# A nanobody against the ribosomal silencing factor RsfS

A tryptophan on a β-strand is the landmark of this site, and all three CDRs of the starting nanobody lean against it. It belongs to our target, the ribosomal silencing factor RsfS from a Nitrospinota bacterium. Every structure and binding outcome here is predicted, not measured.

Target sequence: MKKDFTPDQKKQIYACYHALMDKKAEEVLVLDLRGISSVADFFVICHGGSQRQVQAISDNVEQAFRSGGVKDYRVEGRETGTWVLMDFHDIVVHVFYHTARAFYALENLWSDARTLEGREIQAWG

Starting nanobody: QVQLQESGGGLVQAGGSLRLSCAASGSIVSFDSMGWYRQAPGKQRELVAVIIFSLILYADSVKGRFTISRDNAKNTVYLQMDSLRPEDTAVYYCNAIKATDDIYEYWGQGTQVTVSS

Structure prediction before any mutation:
């Protein structure tokens, strides 16, 4: 199912994507789950090349959402930097250390979900 | 070491129900993720349901029919399978993940579920 994006959605997704790219997150995947899952509207999945980079990516993403006014969010796994989950309500972000097998299994759950292209997201900026 | 033990598999008629259990033992008292995979003969193992931290996820093919839950006090994950279909026939595997200095993945030995028409 294809749906338009609201201005707020474009702003949040762009800010998230920019924060990921600023810290050189790899293999960024943005899944549109609207109408498919009630867990979130969007999943963002990526990895970093080191646990310190994963933490840096996660910090930058968290700051971007805080700057955008998101409150009462949850961050799990940050201390180790191996698998960080950040629950910003409508958007859930997973940052993995690159060897994380769960990353590939997780994205296979929604093989019929639309993936947003980086060029599309960047045009929203 | 960490061991995962599945139970609750068996033969059931289509439309029936089964409840799978997977108990973890060993030095790890909590996992960041616990879930269920299945593998039918000649097919790749596929994810059925998983609890990742506080997040619960289901494969499209089982949504509304299967329910995953866990009991942290017993270090056990459950899969309630309702409205079973012949295509649900598979070996069901328990999976657990602990993320510390790396990602450590653990698998059970599997339990057979057979759904007859």
């Amino acid at each position: 199912m294809k749906k338009d994006f609201t201005p707020d959605q474009k702003k949040q997704i762009y800010a998230c994507y920019h924060a990921l790219m600023d810290k050189k997150a790899e293999e960024v995947l943005v899944l549109d789950l609207r109408g498919i899952s009630s867990v979130a509207d969007f999943f963002v999945i990526c990895h970093g090349g080191s646990q310190r980079q994963v933490q840096a990516i996660s910090d930058n993403v968290e700051q971007a959402f805080r700057s955008g006014g998101v409150k009462d969010y949850r961050v799990e796994g940050r201390e180790t930097g191996t698998w960080v989950l950040m629950d910003f309500h409508d958007i859930v972000v997973h940052v993995f250390y690159h060897t994380a097998r769960a990353f590939y299994a997780l994205e296979n759950l929604w093989s019929d979900a639309r993936t947003l292209e980086g060029r599309e997201i960047q045009a929203w900026g | 070491q960490v061991q995962l033990q599945e139970s609750g598999g068996g033969l059931v008629q289509a439309g029936g129900s089964l409840r799978l259990s997977c108990a973890a033992s060993g030095s790890i008292v909590s996992f960041d993720s616990m879930g269920w995979y299945r593998q039918a003969p000649g097919k790749q193992r596929e994810l059925v349901a998983v609890i990742i931290f506080s997040l619960i996820l289901y494969a499209d093919s089982v949504k509304g029919r299967f329910t995953i839950s866990r009991d942290n006090a017993k270090n056990t994950v459950y899969l309630q399978m309702d409205s079973l279909r012949p295509e649900d026939t598979a070996v069901y595997y328990c999976n657990a993940i602990k993320a510390t200095d790396d990602i450590y993945e653990y698998w059970g030995q599997g339990t057979q579920v057979t759904v007859s028409s």

Numbering is sequential along each chain and follows no antibody scheme. The tryptophan is target Trp83. The binder's CDR2 covers the strands beside it and reaches target Val39 and Trp110, while CDR3 runs past target Thr82 to a neighbouring helix. Each trial modifies the best design so far, called the reference.

## The CDR2 face

The first trial changes binder leucine 57 to methionine and aspartate 102 to serine. Leu57, in CDR2, rests against target Val39, Phe43, Leu109 and Trp110, whereas Asp102, in CDR3, only grazes the surface. The pair is worth a look, because it is predicted to impair binding severely. The variant cannot be placed reliably on RsfS, so there are no contacts to tell us which substitution matters.

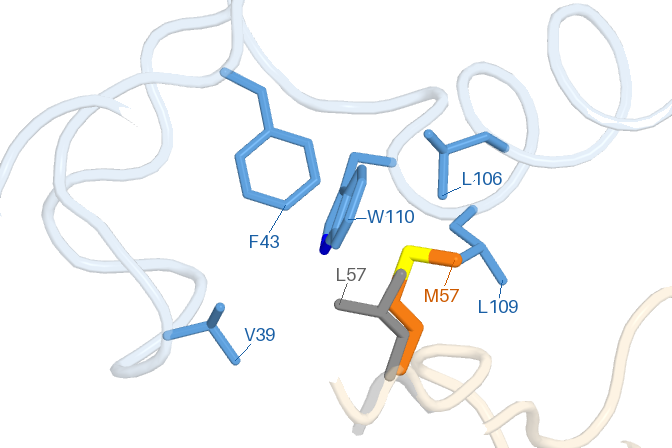
Leucine 57 to methionine, laid onto the earlier pose, with the old side chain gray, the new one orange, and target Val39, Phe43, Leu106, Leu109 and Trp110 blue. In every panel, a dashed line is a polar contact in that particular model; some don't hold up in repeat predictions, and the text doesn't count them.

Next come phenylalanine 53 to leucine and leucine 57 to valine, both in CDR2. The Phe53 ring lies across target Glu76, Gly77, Trp83 and Leu85, and Leu57 occupies its hydrophobic patch. Applied to this binder, they yield a much looser predicted complex. No dependable pose emerges. Both side chains shrink, so lost packing is plausible at either site.

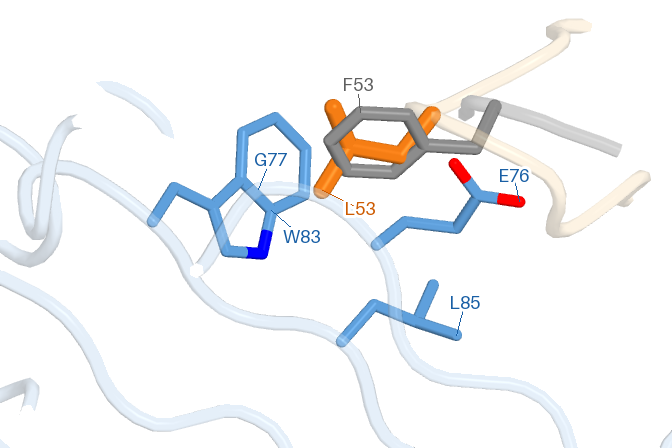
Phenylalanine 53 to leucine, beside target Glu76, Gly77, Trp83 and Leu85.

## CDR3 and the target helix

In CDR3, we have aspartate 102 to tyrosine with isoleucine 103 to leucine. Asp102 brushes target Gln51, Thr82, Tyr97 and Thr99, and Ile103 sits against target Thr82 and Ala100. Our model suggests that the pair hinders recognition. The pose is too uncertain to explain why.

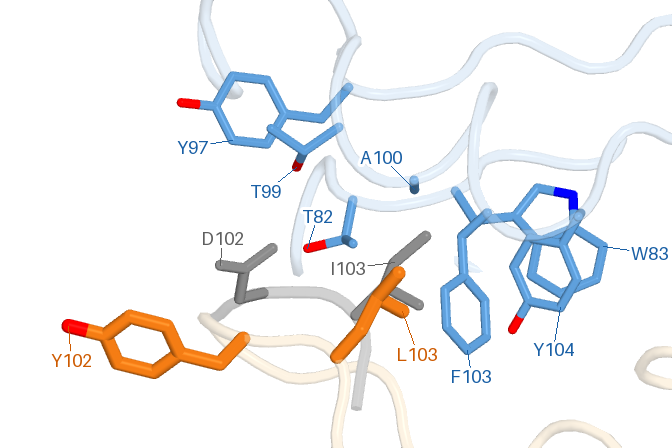
Isoleucine 103 to leucine and aspartate 102 to tyrosine, near target Thr82, Trp83, Thr99 and Ala100.

Another trial pairs binder isoleucine 52 to leucine with isoleucine 103 to tryptophan. Ile52 touches target Trp83, and Ile103 touches target Thr82 and Ala100. The combination merits a look, because it improves predicted binding, and it becomes the reference.

Leu52 keeps target Trp83 and adds Tyr104, while the new indole meets target Trp83, Phe96, Ala100, Phe103 and Tyr104. Binder Ile97 trades target Trp83 for Phe103, and hydrogen bonds appear from binder Ser33 to target Tyr104 and from the binder's Ala99 backbone to target Thr80. Fuller coverage of the helix's aromatic rings probably helps, though neither substitution can take the credit alone.

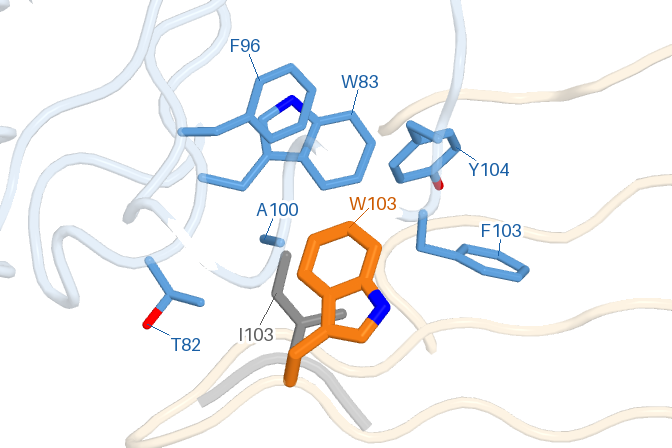
Isoleucine 103 to tryptophan, among target Thr82, Trp83, Phe96, Ala100, Phe103 and Tyr104.

Binder aspartate 101 to tyrosine replaces a residue whose backbone hydrogen-bonds to target Gln51. Applied to the new reference, it yields a looser binder in the prediction. The tyrosine finds no lasting partner and the bond disappears. Since that bond uses the main chain, the aspartate may serve by shaping the loop.

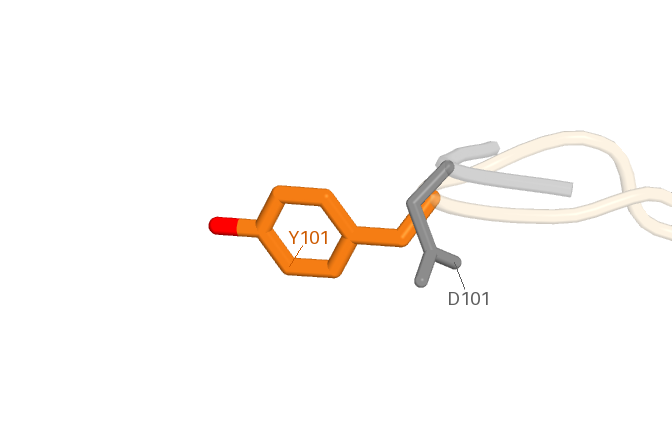
Aspartate 101 to tyrosine, with the old binder laid onto the new pose and no target residue near enough to draw.

## Around target Trp83

Phenylalanine 53 to leucine returns, now with alanine 99 to valine in CDR3. Phe53 spans target Glu76, Gly77, Trp83 and Leu85; Ala99 nestles against target Thr82 and Trp83, its backbone bonded to Thr80. The model suggests that these substitutions greatly hinder recognition.

Leu53 retains only target Glu76 and Trp83, and Val99 rests on target Thr80 and Thr82. Binder Ser54 switches its hydrogen bonding from target Arg74 to Glu76, and CDR3 loses its backbone bonds to target Thr82 and Gln51. Both loops seem to shift, and either substitution could be responsible.

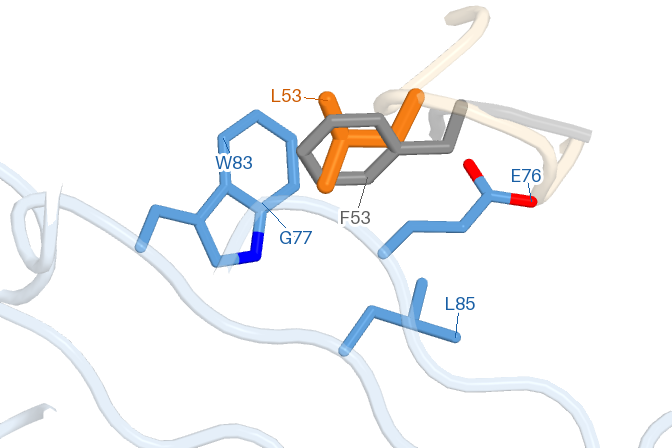
Phenylalanine 53 to leucine, with target Glu76, Gly77, Trp83 and Leu85 around it.

Binder phenylalanine 53 to tyrosine, on its own, adds a hydroxyl to that same ring over target Trp83 and Leu85. It deserves attention because it improves computed binding, and it is carried forward. Tyr53 still lies against target Glu76, Trp83 and Leu85, and now hydrogen-bonds to the Trp83 backbone. The likely advantage is a polar anchor gained while most of the aromatic packing survives.

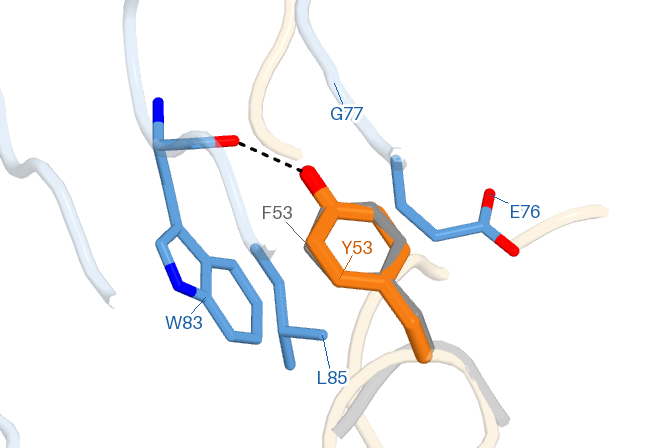
Phenylalanine 53 to tyrosine, against target Glu76, Gly77, Trp83 and Leu85.

## The hydrophobic flanks and the CDR3 backbone

Now binder leucine 57 goes to isoleucine and tryptophan 103 to leucine. In this reference, Leu57 contacts target Val39, Phe43, Leu109 and Trp110, and Trp103 contacts target Trp83, Ala100 and Tyr104. Together the substitutions yield a tighter predicted binder, and both are kept.

Ile57 touches just Val39 and Trp110 of the target, while Leu103 fits against target Ala100, Phe103 and Tyr104. Binder Tyr53, Leu55 and Ile97 pick up target Gly77, Val92 and Tyr104 respectively, although the bond to target Thr80 goes. Perhaps the more compact side chains let the whole face settle better; their separate contributions are unknown.

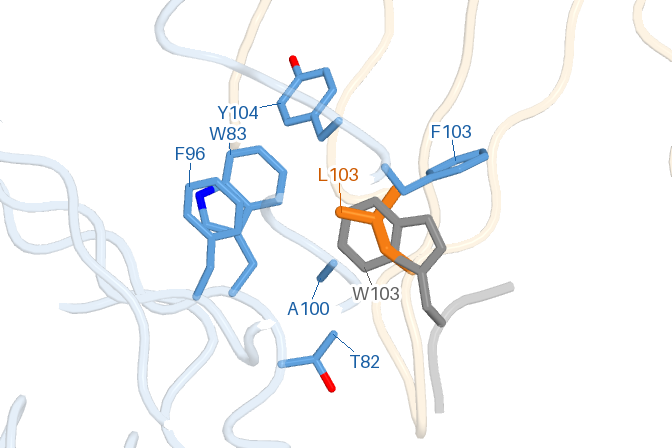
Tryptophan 103 to leucine, near target Trp83, Ala100, Phe103 and Tyr104.

The next trial takes binder alanine 99 to leucine and threonine 100 to asparagine. Ala99 lies against target Thr82 and Trp83, and the Thr100 backbone bonds to that same Thr82. Our model suggests that recognition suffers badly. Leu99 keeps the alanine's partners, but Asn100 loses the bond and only skims target Thr80 and Thr82. Extra bulk at 99 may lift the loop, or asparagine may alter its conformation.

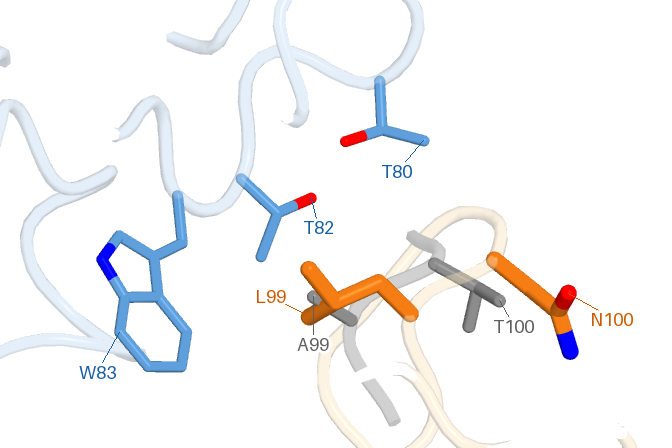
Alanine 99 to leucine and threonine 100 to asparagine, beside target Thr80, Thr82 and Trp83.

Isoleucine 57 to threonine and leucine 103 to threonine put hydroxyls on both flanks of the binder. Ile57 covers target Val39 and Trp110, and Leu103 covers target Ala100, Phe103 and Tyr104. This pair is worth examining, because it sharply impairs modelled binding.

Thr57 keeps its neighbours and adds a hydrogen bond to target Ser37, but Thr103 scarcely reaches the target, at Arg101. Bonds to target Arg74, Gln51 and Thr99 also vanish. Lost helix packing is a reasonable suspect, though this trial does not isolate it.

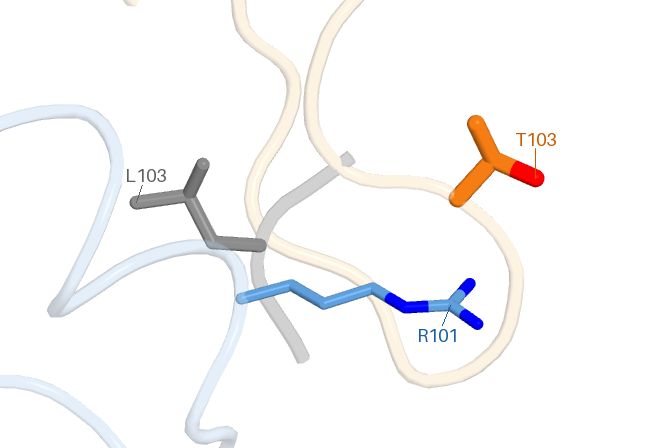
Leucine 103 to threonine near target Arg101, with the old binder laid onto the new pose.

## CDR2 along the target strands

Binder serine 54 to proline changes a residue that both leans on target Arg74 and hydrogen-bonds to it. Applied to the reference, it is expected to yield a far looser binder. No convincing pose is found. Proline removes the hydroxyl and the amide hydrogen and restricts the backbone, any of which could upset this loop.

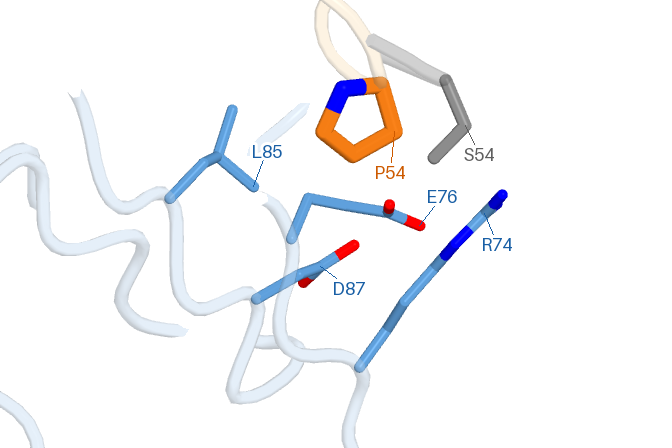
Serine 54 to proline, near target Arg74, Glu76, Leu85 and Asp87.

Then come binder tyrosine 53 to arginine and isoleucine 97 to valine. Tyr53 covers target Glu76, Gly77, Trp83 and Leu85 and bonds to the Trp83 backbone; Ile97 bridges target Trp83 and Tyr104. The model suggests that the pair strongly hinders recognition. Without a trustworthy pose, I can only infer that a flexible cation and a shorter aliphatic group cover the central tryptophan poorly.

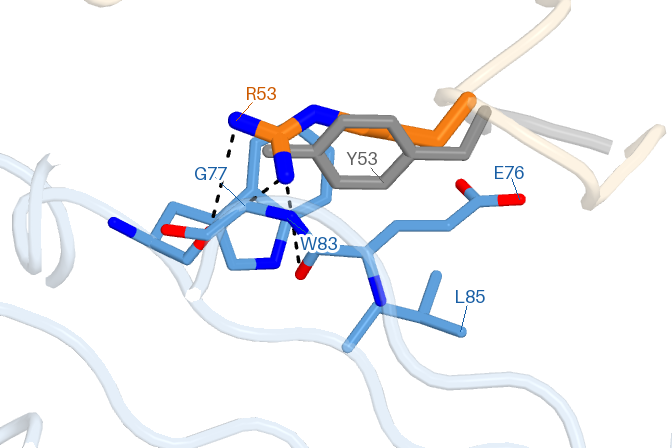
Tyrosine 53 to arginine, beside target Glu76, Gly77, Trp83 and Leu85.

Further along CDR2, leucine 55 to isoleucine accompanies isoleucine 56 to glutamine. Leu55 sits on target Val39, Leu85 and Val92, while Ile56 hardly meets Val39. The trial is worth a pause, because it greatly impairs predicted binding.

Ile55 keeps those partners and adds target Asp87, and Gln56 stays peripheral. Binder Lys63 gains a bond to the backbone of target Ile36, and binder Tyr53 loses target Gly77. These modest differences do not explain so large a drop.

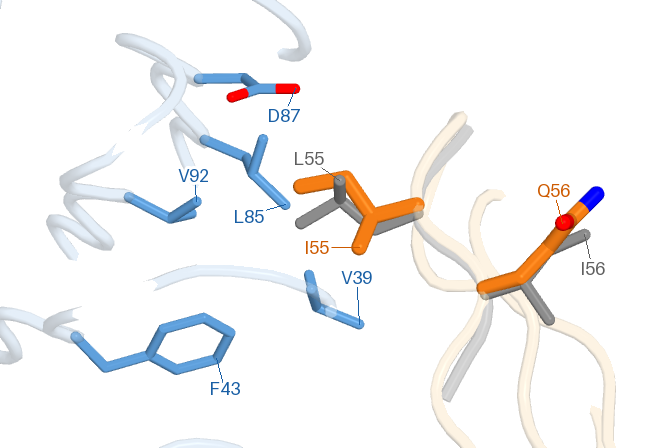
Leucine 55 to isoleucine and isoleucine 56 to glutamine, by target Val39, Phe43, Leu85, Asp87 and Val92.

Binder isoleucine 57 to glutamine alters only the residue lying on target Val39 and Trp110. It yields a looser binder in the model. Gln57 keeps both contacts and reaches target Phe43, but binder Tyr53 loses target Gly77 and binder Asp102 loses its bond to target Thr99. An amide probably pays a desolvation cost on this greasy patch.

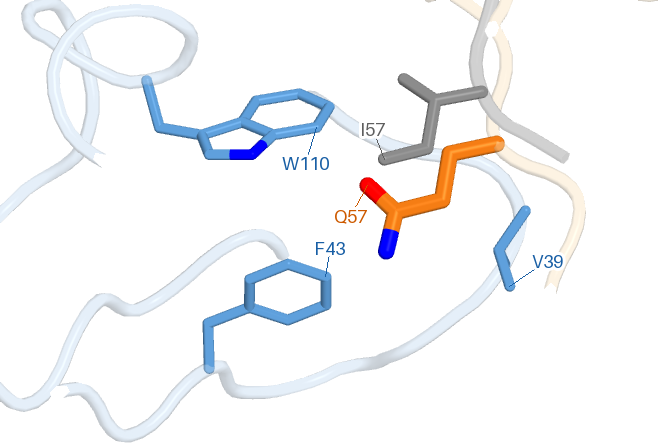
Isoleucine 57 to glutamine, against target Val39, Phe43 and Trp110.

## The polar stretch of CDR3

Aspartate 32 to asparagine, in CDR1, comes with aspartate 102 to glycine, in CDR3. Asp32 just brushes target Trp83, and Asp102 hydrogen-bonds to target Thr99. Our model suggests that the combination hinders recognition. Asn32 settles against target Trp83, but Gly102 loses the bond and binder Leu103 slips off target Phe103. A missing anchor and a floppier loop may outweigh the added contact.

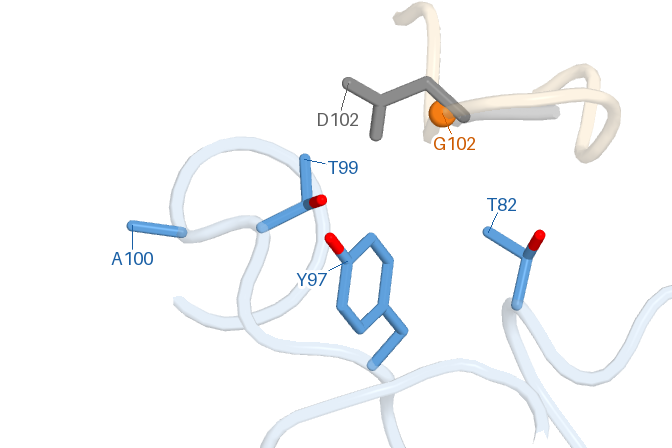
Aspartate 102 to glycine, near target Thr82, Tyr97, Thr99 and Ala100.

Binder aspartate 101 to threonine is paired with leucine 103 to valine. The Asp101 backbone bonds to target Gln51, and Leu103 rests on target Ala100, Phe103 and Tyr104. The pair bears inspection, because it markedly impairs computed binding.

Thr101 loses the bond and Val103 falls short of target Tyr104. Binder Ile57 also releases target Val39, and the bond to target Thr99 breaks. Adding β-branched residues may distort CDR3 enough to tilt the binder.

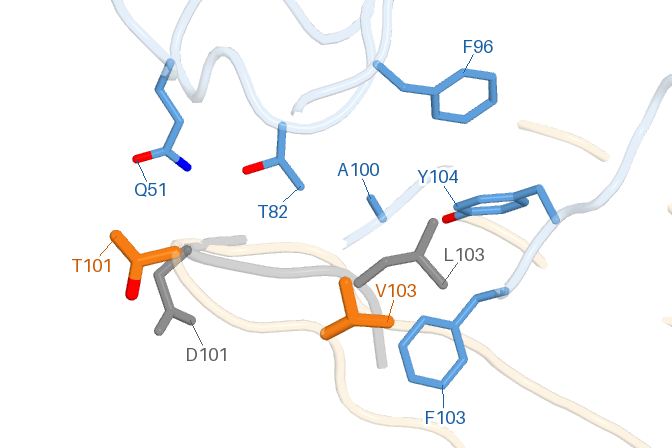
Leucine 103 to valine and aspartate 101 to threonine, with target Gln51, Thr82, Ala100, Phe103 and Tyr104.

Binder threonine 100 to arginine and aspartate 101 to histidine change residues whose backbones bond to target Thr82 and Gln51 respectively. Applied together, they yield a much looser predicted binder. Arg100 preserves its bond, while His101 makes only glancing contact. This again hints that the aspartate positions the loop, although the arginine and the shift in charge may contribute.

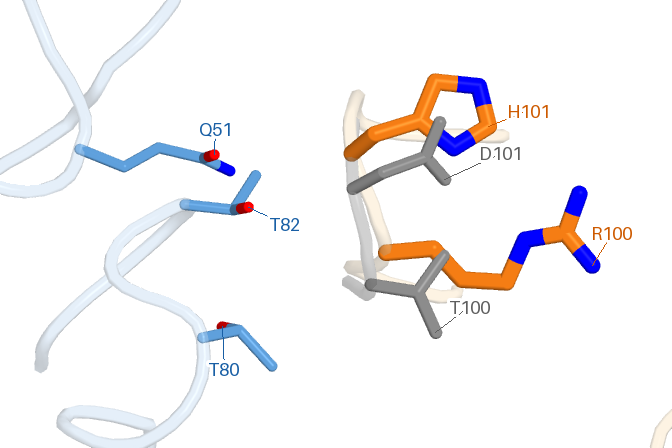
Aspartate 101 to histidine and threonine 100 to arginine, near target Gln51, Thr80 and Thr82.

## The whole interface

The best design carries isoleucine 52 to leucine, phenylalanine 53 to tyrosine, leucine 57 to isoleucine and isoleucine 103 to leucine. It is predicted to bind far better than the start, with a confidently modelled interface.

Final nanobody: QVQLQESGGGLVQAGGSLRLSCAASGSIVSFDSMGWYRQAPGKQRELVAVILYSLIIYADSVKGRFTISRDNAKNTVYLQMDSLRPEDTAVYYCNAIKATDDLYEYWGQGTQVTVSS

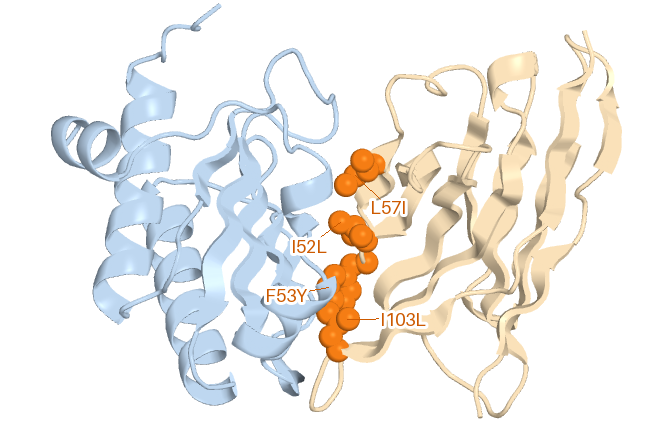
The whole final complex, with RsfS pale blue, the nanobody pale orange and side chains that differ from the start as orange spheres.

The predictions favor a binder that surrounds target Trp83, here with Ser33, Leu52, Tyr53, Ile97 and Ala99. Tyrosine at 53 is the best-supported choice, offering a ring for packing and a hydroxyl for the target backbone. On the flanks they favor medium-sized aliphatic side chains: binder Leu55 and Ile57 around target Val39, and binder Leu103 on the helix bearing target Phe103 and Tyr104.

They also favor keeping the binder's polar anchors: Ser54 to target Arg74, Asp102 to target Thr99, and the backbones of Thr100 and Asp101 to target Thr82 and Gln51. Single substitutions in the binder argue against proline at 54, glutamine at 57 and tyrosine at 101. Paired ones warn, less directly, against giving up the ring at 53, enlarging 99, or shrinking 103 to valine or threonine.